# A helical minibinder against bacterial thioredoxin

An exposed tryptophan, just ahead of the active-site cysteines, is the landmark of this site on bacterial thioredoxin. Around it lie loops, the start of a helix and a strand bearing an arginine.

Target sequence: MKVKELTKQEFLNKVANYEASPEKWVYEGDKPCIVDFYATWCGPCKMIAPILEELAGEYEDKIDIYKIDTEKEEELAAAFGIRSIPSLLFCPMGEQPQMARGAMSKVDFKKAIDEVLLKNK

Starting binder sequence: NEEEREVLRRAFTEGDAEALRRFLRERGVSEEEFEKVLPEFLEMRKKGSEFARESFVDYAMWIVAQQ

Predicted complex (target, then binder):
Amino acid sequence: MKVKELTKQEFLNKVANYEASPEKWVYEGDKPCIVDFYATWCGPCKMIAPILEELAGEYEDKIDIYKIDTEKEEELAAAFGIRSIPSLLFCPMGEQPQMARGAMSKVDFKKAIDEVLLKNK
Amino acid sequence: NEEEREVLRRAFTEGDAEALRRFLRERGVSEEEFEKVLPEFLEMRKKGSEFARESFVDYAMWIVAQQ
């Protein structure tokens, strides 16, 4: 599995420590990332999971892809205002993150990666 | 739109699969595609939370947008 599941503590360390910096986005990663907020009961979440695994392989040297089980990490999901799933946090280098709500096709994922995360290909 | 989302919320809350079917059919979703959506409707209703409801509404609206 190329998509790594994170706990809240791993998110704080690898993505953003929003507890240490509540008023400022301080990105911790050395590459842009996608964070997939999901749950095991969620059909559309299950539909996009294999797409994200493919993309994690195709973009292995350029981005990281993570996932968060919202049933296990309720506080983390609440901190990002997650009201529905899947919800996808796109974290570019040096910019504010963007949240995409709902399922997406592989084509739409690639467009978002290229335009939001990689911009200067 | 918000009116469409409210129709879907009621169908989900009430477990009204026929209302869902009519909603999708009226917006160009084939019966074959409805048969794929129905199991997800039923599965997500088992959770029964507002979170699951909003997640399903997003999914149904996405299905409609693909038409």
């Amino acid at each position: 599995m190329k998509v790594k599941e994170l706990t809240k503590q791993e998110f704080l360390n690898k993505v953003a420590n929003y507890e240490a910096s509540p008023e400022k986005w301080v990105y911790e990663g050395d590459k842009p990332c996608i964070v997939d907020f999901y749950a095991t009961w969620c059909g559309p979440c299950k539909m996009i999971a294999p797409i994200l695994e493919e993309l994690a392989g195709e973009y292995e040297d350029k981005i990281d892809i993570y996932k968060i089980d919202t049933e296990k990490e309720e506080e983390l999901a609440a901190a990002f205002g997650i009201r529905s799933i899947p919800s996808l946090l796109f974290c570019p280098m040096g910019e504010q993150p963007q949240m995409a709500r709902g399922a997406m096709s592989k084509v739409d994922f690639k467009k978002a990666i290229d335009e939001v995360l990689l911009k200067n290909k | 739109n918000e009116e469409e989302r409210e129709v879907l919320r009621r169908a989900f809350t009430e477990g009204d699969a026929e209302a869902l079917r009519r909603f999708l059919r009226e917006r160009g979703v084939s019966e074959e595609e409805f048969e794929k959506v129905l199991p997800e409707f039923l599965e997500m209703r088992k959770k029964g939370s507002e979170f699951a409801r909003e997640s399903f509404v997003d999914y149904a609206m996405w299905i409609v947008a693909q038409q």

All structures and binding changes described here are computed predictions, not experimental observations. Each round mutates the baseline, meaning the best binder so far. At the start, the binder meets the target mainly through helix 3, helix 4 and the loop between them.

## The loop beside target W41

Round 1 makes E4->A + K47->P. Binder E4 has no steady target contact, while K47, in the loop, rests against target W41 and forms a salt bridge with target E71. Predicted affinity increases, and both mutations enter the baseline. P47 keeps the tryptophan contact without the salt bridge, and binder S55 now reaches that ring too. Proline may stiffen the loop usefully, though neither mutation is tested alone.

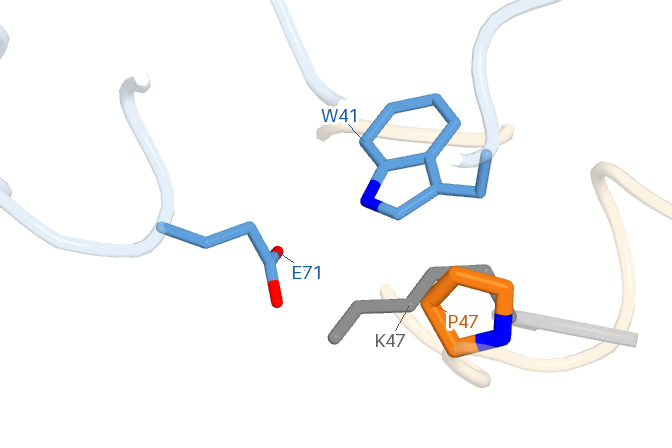
K47->P beside target W41 and E71, with the old side chain gray, the new one orange and target residues blue. These views use one predicted model apiece and draw its polar contacts as dashes; the text goes by what most predictions agree on, which may be fewer bonds.

## Helix 4 and the target's arginines

Round 2 combines A52->I + D58->N. Binder A52 lies against target W41, while D58 hydrogen-bonds to target S84 and forms a salt bridge with target R101. The pair is predicted to be very damaging, and the binder can no longer be placed reliably. Crowding at the tryptophan or loss of the negative charge could be responsible.

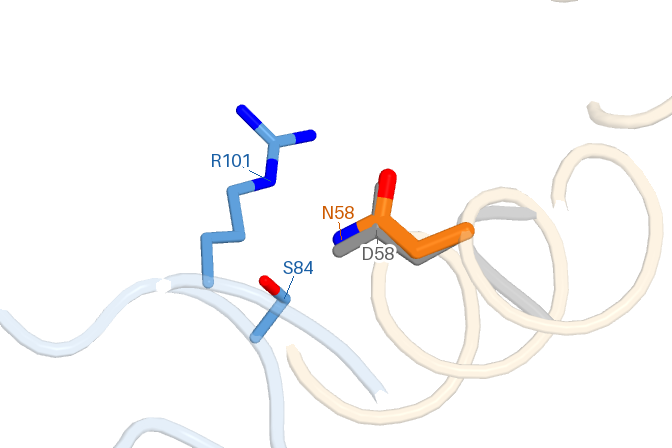
D58->N laid onto the earlier design's pose, with target S84 and R101.

Round 3 tries R5->W + S55->M. Binder R5, on helix 1, sits near the similarly charged target R101. Binder S55 touches target W41, S84 and I85 and hydrogen-bonds to the I85 backbone. Predicted affinity decreases sharply, with no dependable binding arrangement. Methionine is longer than serine and has no hydroxyl, a plausible cause, but the new tryptophan may contribute.

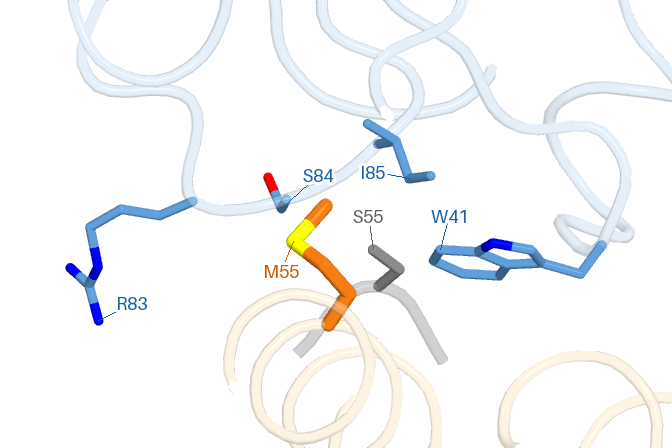
S55->M among target W41, R83, S84 and I85.

In round 4, R5->Q + E54->Y replaces the same arginine and a glutamate that only grazes target R83 and S84. Computed affinity decreases greatly, and the binder's placement becomes uncertain. Any relief of repulsion near target R101 seems outweighed, though the two effects cannot be separated.

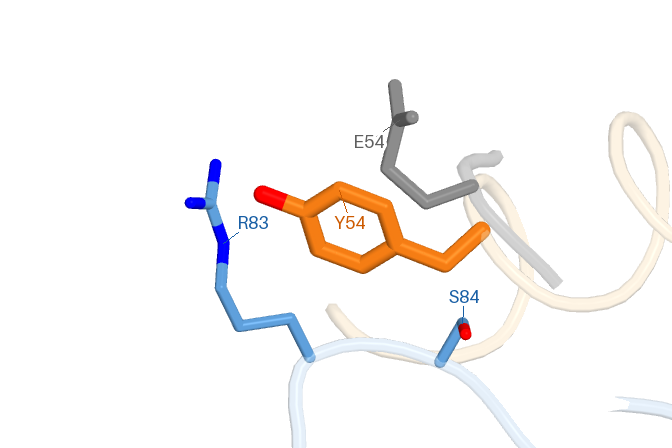
E54->Y next to target R83 and S84.

Round 5 pairs P47->Y + D58->Q, changing the proline against target W41 and the aspartate that engages target S84 and R101. The combination is predicted to be highly damaging. Y47 still meets the tryptophan, but Q58 only brushes target R101 and G102. Binder R5 is no longer near target R101, and binder M44 loses contact with target P44. The missing salt bridge and hydrogen bond are a likely cause, although losing the proline could matter too.

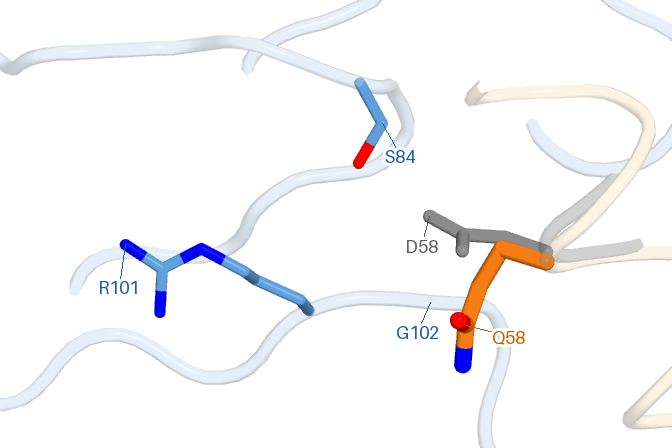
D58->Q with target S84, R101 and G102.

Round 6 makes W62->F, where the binder's tryptophan covers target M47 and A103. Predicted affinity decreases. F62 retains both contacts and adds target M104, while binder E54 gains a salt bridge with target R101, so the contact changes do not explain the result. Phenylalanine may be poorer because it is smaller and lacks the ring NH that can donate a hydrogen bond.

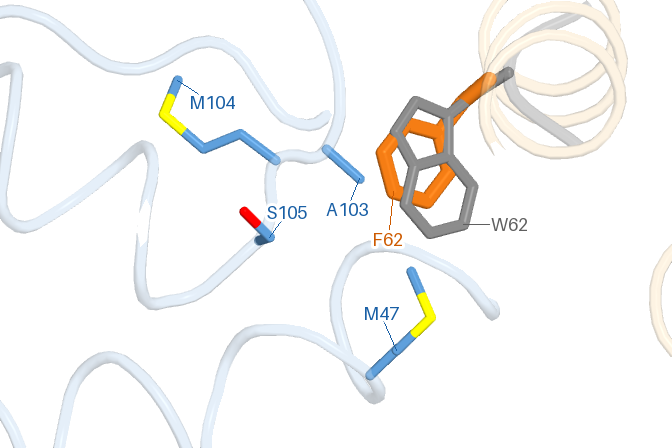
W62->F near target M47, A103, M104 and S105.

Round 7 reverses a charge with E54->K, at the fringe of target R83 and S84. Modelled affinity decreases steeply. K54 puts a positive charge near target R83, and binder D58 loses its close packing against target R101, although binder E43 gains contact with target W41. Repulsion probably explains the result, since charges interact even without touching.

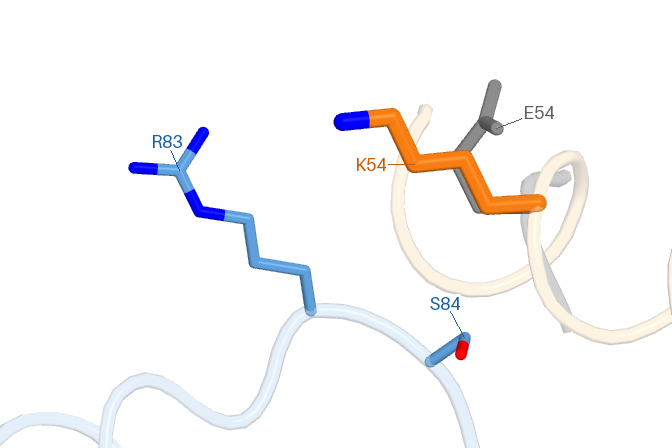
E54->K beside target R83 and S84.

## The active-site face and the scaffold behind it

Round 8 shortens a helix 3 side chain with E40->D, where the glutamate lies against target G43. The mutation is predicted to be strongly advantageous and joins the baseline. D40 keeps the glycine contact, and binder E43 now meets target W41. A shorter acid may let the helix settle better, but the E43 contact also appears in round 7 and is not sufficient by itself.

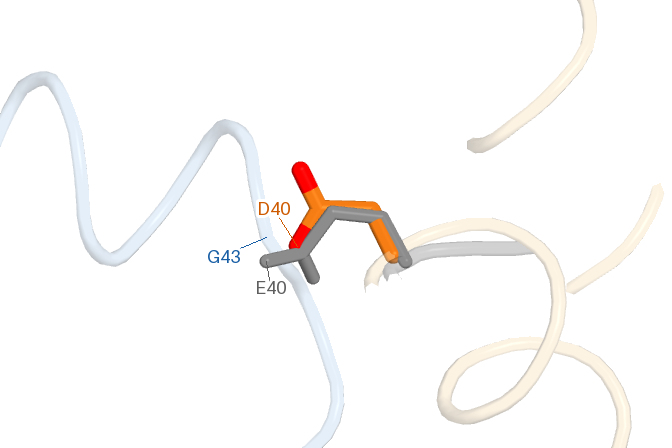
E40->D against target G43.

Round 9 applies A52->V to the alanine facing target W41. A large decrease in predicted affinity follows, and no reliable complex emerges. Valine adds just two methyl groups, which suggests very little spare room beside the ring.

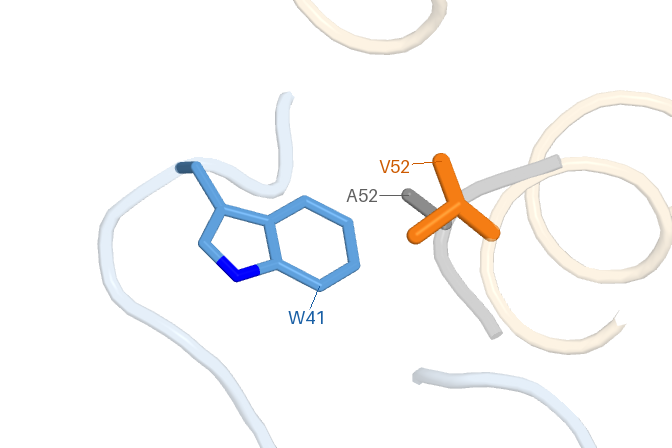
A52->V beside target W41.

Round 10 tests S55->V at the serine that sits among target W41, S84 and I85 and bonds to the I85 backbone. This is predicted to be severely damaging. V55 touches target P44 and I85 without the hydrogen bond. Binder F51 loses target T70 and I82, binder R5 is no longer near target R101, and binder W62 gains target M104. The position appears to need a small hydrogen-bonding side chain, consistent with round 3.

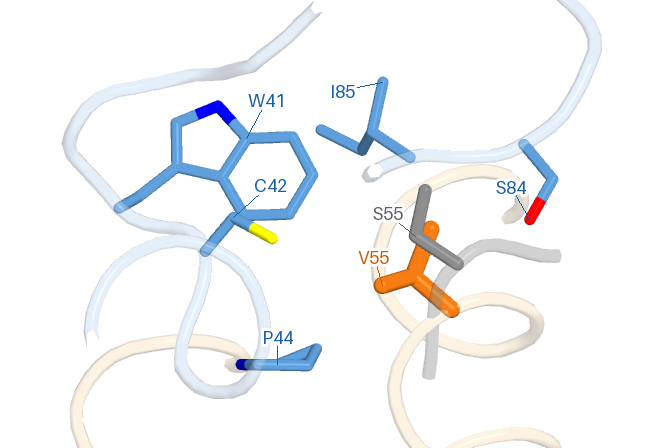
S55->V among target W41, C42, P44, S84 and I85.

Round 11 introduces M44->I, replacing a methionine that spans target W41, C42 and P44. Expected affinity decreases markedly, leaving the binding geometry unresolved. Isoleucine branches close to the backbone and probably cannot follow this surface as flexible methionine does.

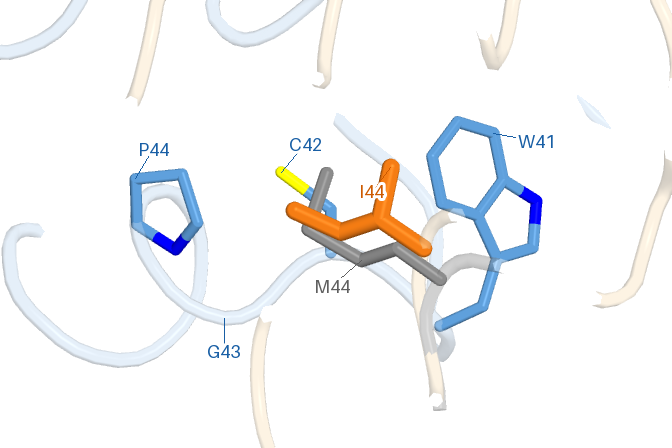
M44->I with target W41, C42, G43 and P44.

Round 12 makes R25->A on helix 2, where the arginine has no lasting target contact. The mutation is predicted to be tolerated, with essentially no change, and the baseline keeps R25. Alanine makes no steady contact either, as suits a position outside the interface.

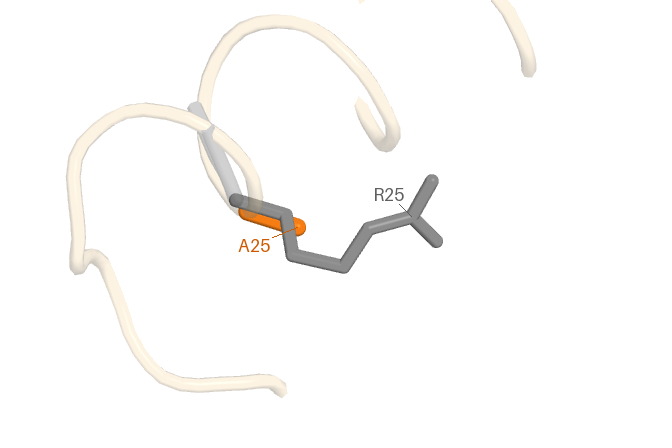
R25->A, with no target residue close enough to draw.

## The side chains surrounding target W41

Round 13 tries A52->F, exchanging the methyl group against target W41 for an aromatic ring. Predicted affinity decreases heavily, and the binder finds no convincing placement. Aromatic rings can stack, but this position apparently lacks the space.

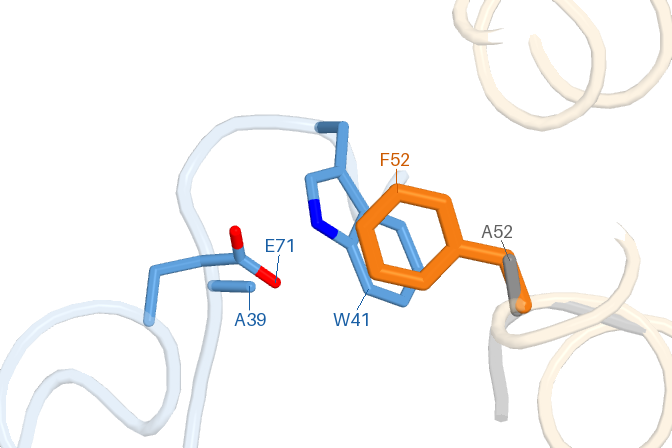
A52->F laid onto the earlier design's pose, with target A39, W41 and E71.

Round 14 combines D40->H + M44->F. Binder D40 touches target G43, and binder M44 covers target W41, C42 and P44. Together they are predicted to be very damaging. Both new side chains keep those partners, but binder W62 loses a hydrogen bond to the target A103 backbone. Bulkier rings may shift the binder, or the lost charge may matter; neither mutation can be singled out.

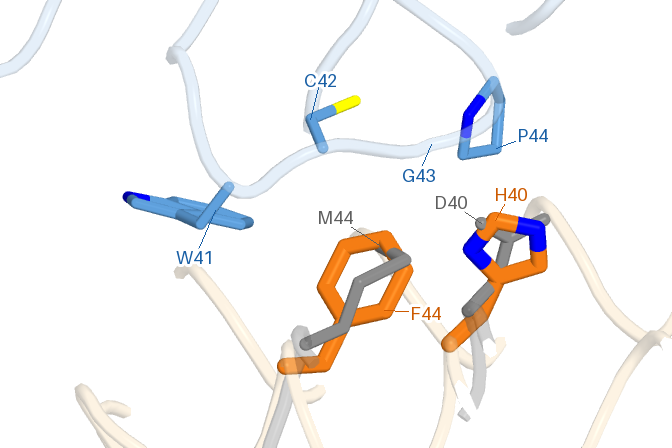
D40->H + M44->F along target W41, C42, G43 and P44.

In round 15, A52->R puts a long, charged side chain in place of the alanine against target W41. Computed affinity decreases substantially. R52 still touches the tryptophan, but binder E43 loses it, and binder M44 loses target C42 and P44. As with the other replacements here, excess bulk is the likely cause.

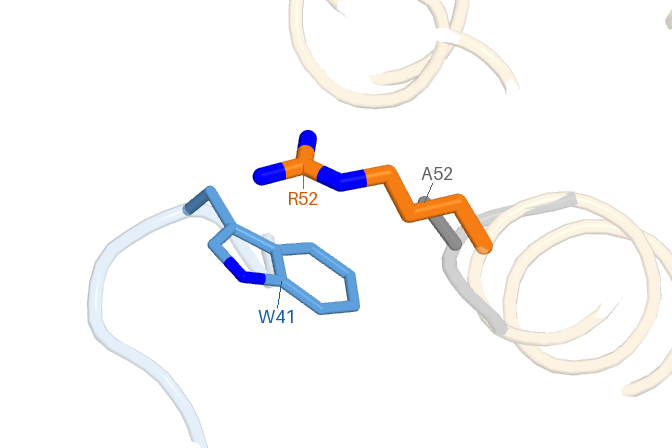
A52->R against target W41.

Round 16 makes F51->M, where the phenylalanine contacts target W41, T70, I82, R83, S84 and I85. The mutation is predicted to be advantageous and is carried forward. M51 touches only target W41, I82 and I85, and binder S55 loses target S84. Methionine may fit the hydrophobic part of this patch more comfortably, though the contacts alone do not explain the gain.

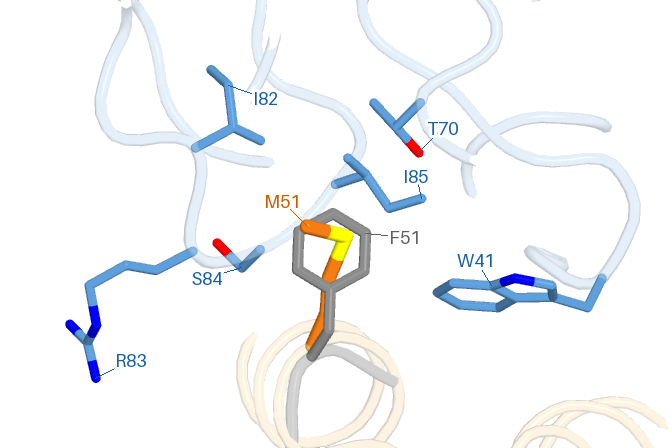
F51->M among target W41, T70, I82, R83, S84 and I85.

## The whole interface

The best design carries E4->A + E40->D + K47->P + F51->M. Its predicted affinity is far higher than that of the starting binder, and its interface is modelled with confidence.

Final binder sequence: NEEAREVLRRAFTEGDAEALRRFLRERGVSEEEFEKVLPDFLEMRKPGSEMARESFVDYAMWIVAQQ

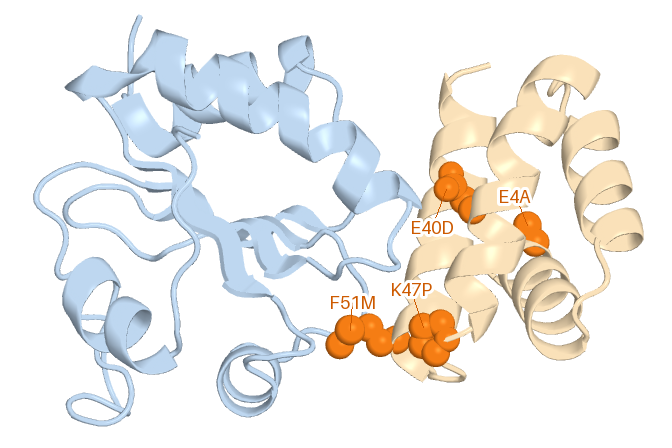
The final complex, with the target pale blue, the binder pale orange and side chains that differ from the start as orange spheres.

The predictions favor a close fit around target W41, supplied by binder E43, M44, P47, M51, A52 and S55. Among the residues tried, they prefer flexible methionine at binder positions 44 and 51, tiny alanine at 52 and the short acid aspartate at 40.

Along helix 4, the favored design has serine at 55 bonding to the target I85 backbone and aspartate at 58 engaging target S84 and R101, although D58 is never mutated alone. Tryptophan at 62 covers target M47 and bonds to the target A103 backbone, while the untested binder Y59 rests on target P44.

The predictions argue against enlarging binder position 52, placing a branched residue at 44, removing the hydroxyl at 55, shrinking the ring at 62 or putting a positive charge at 54, near target R83.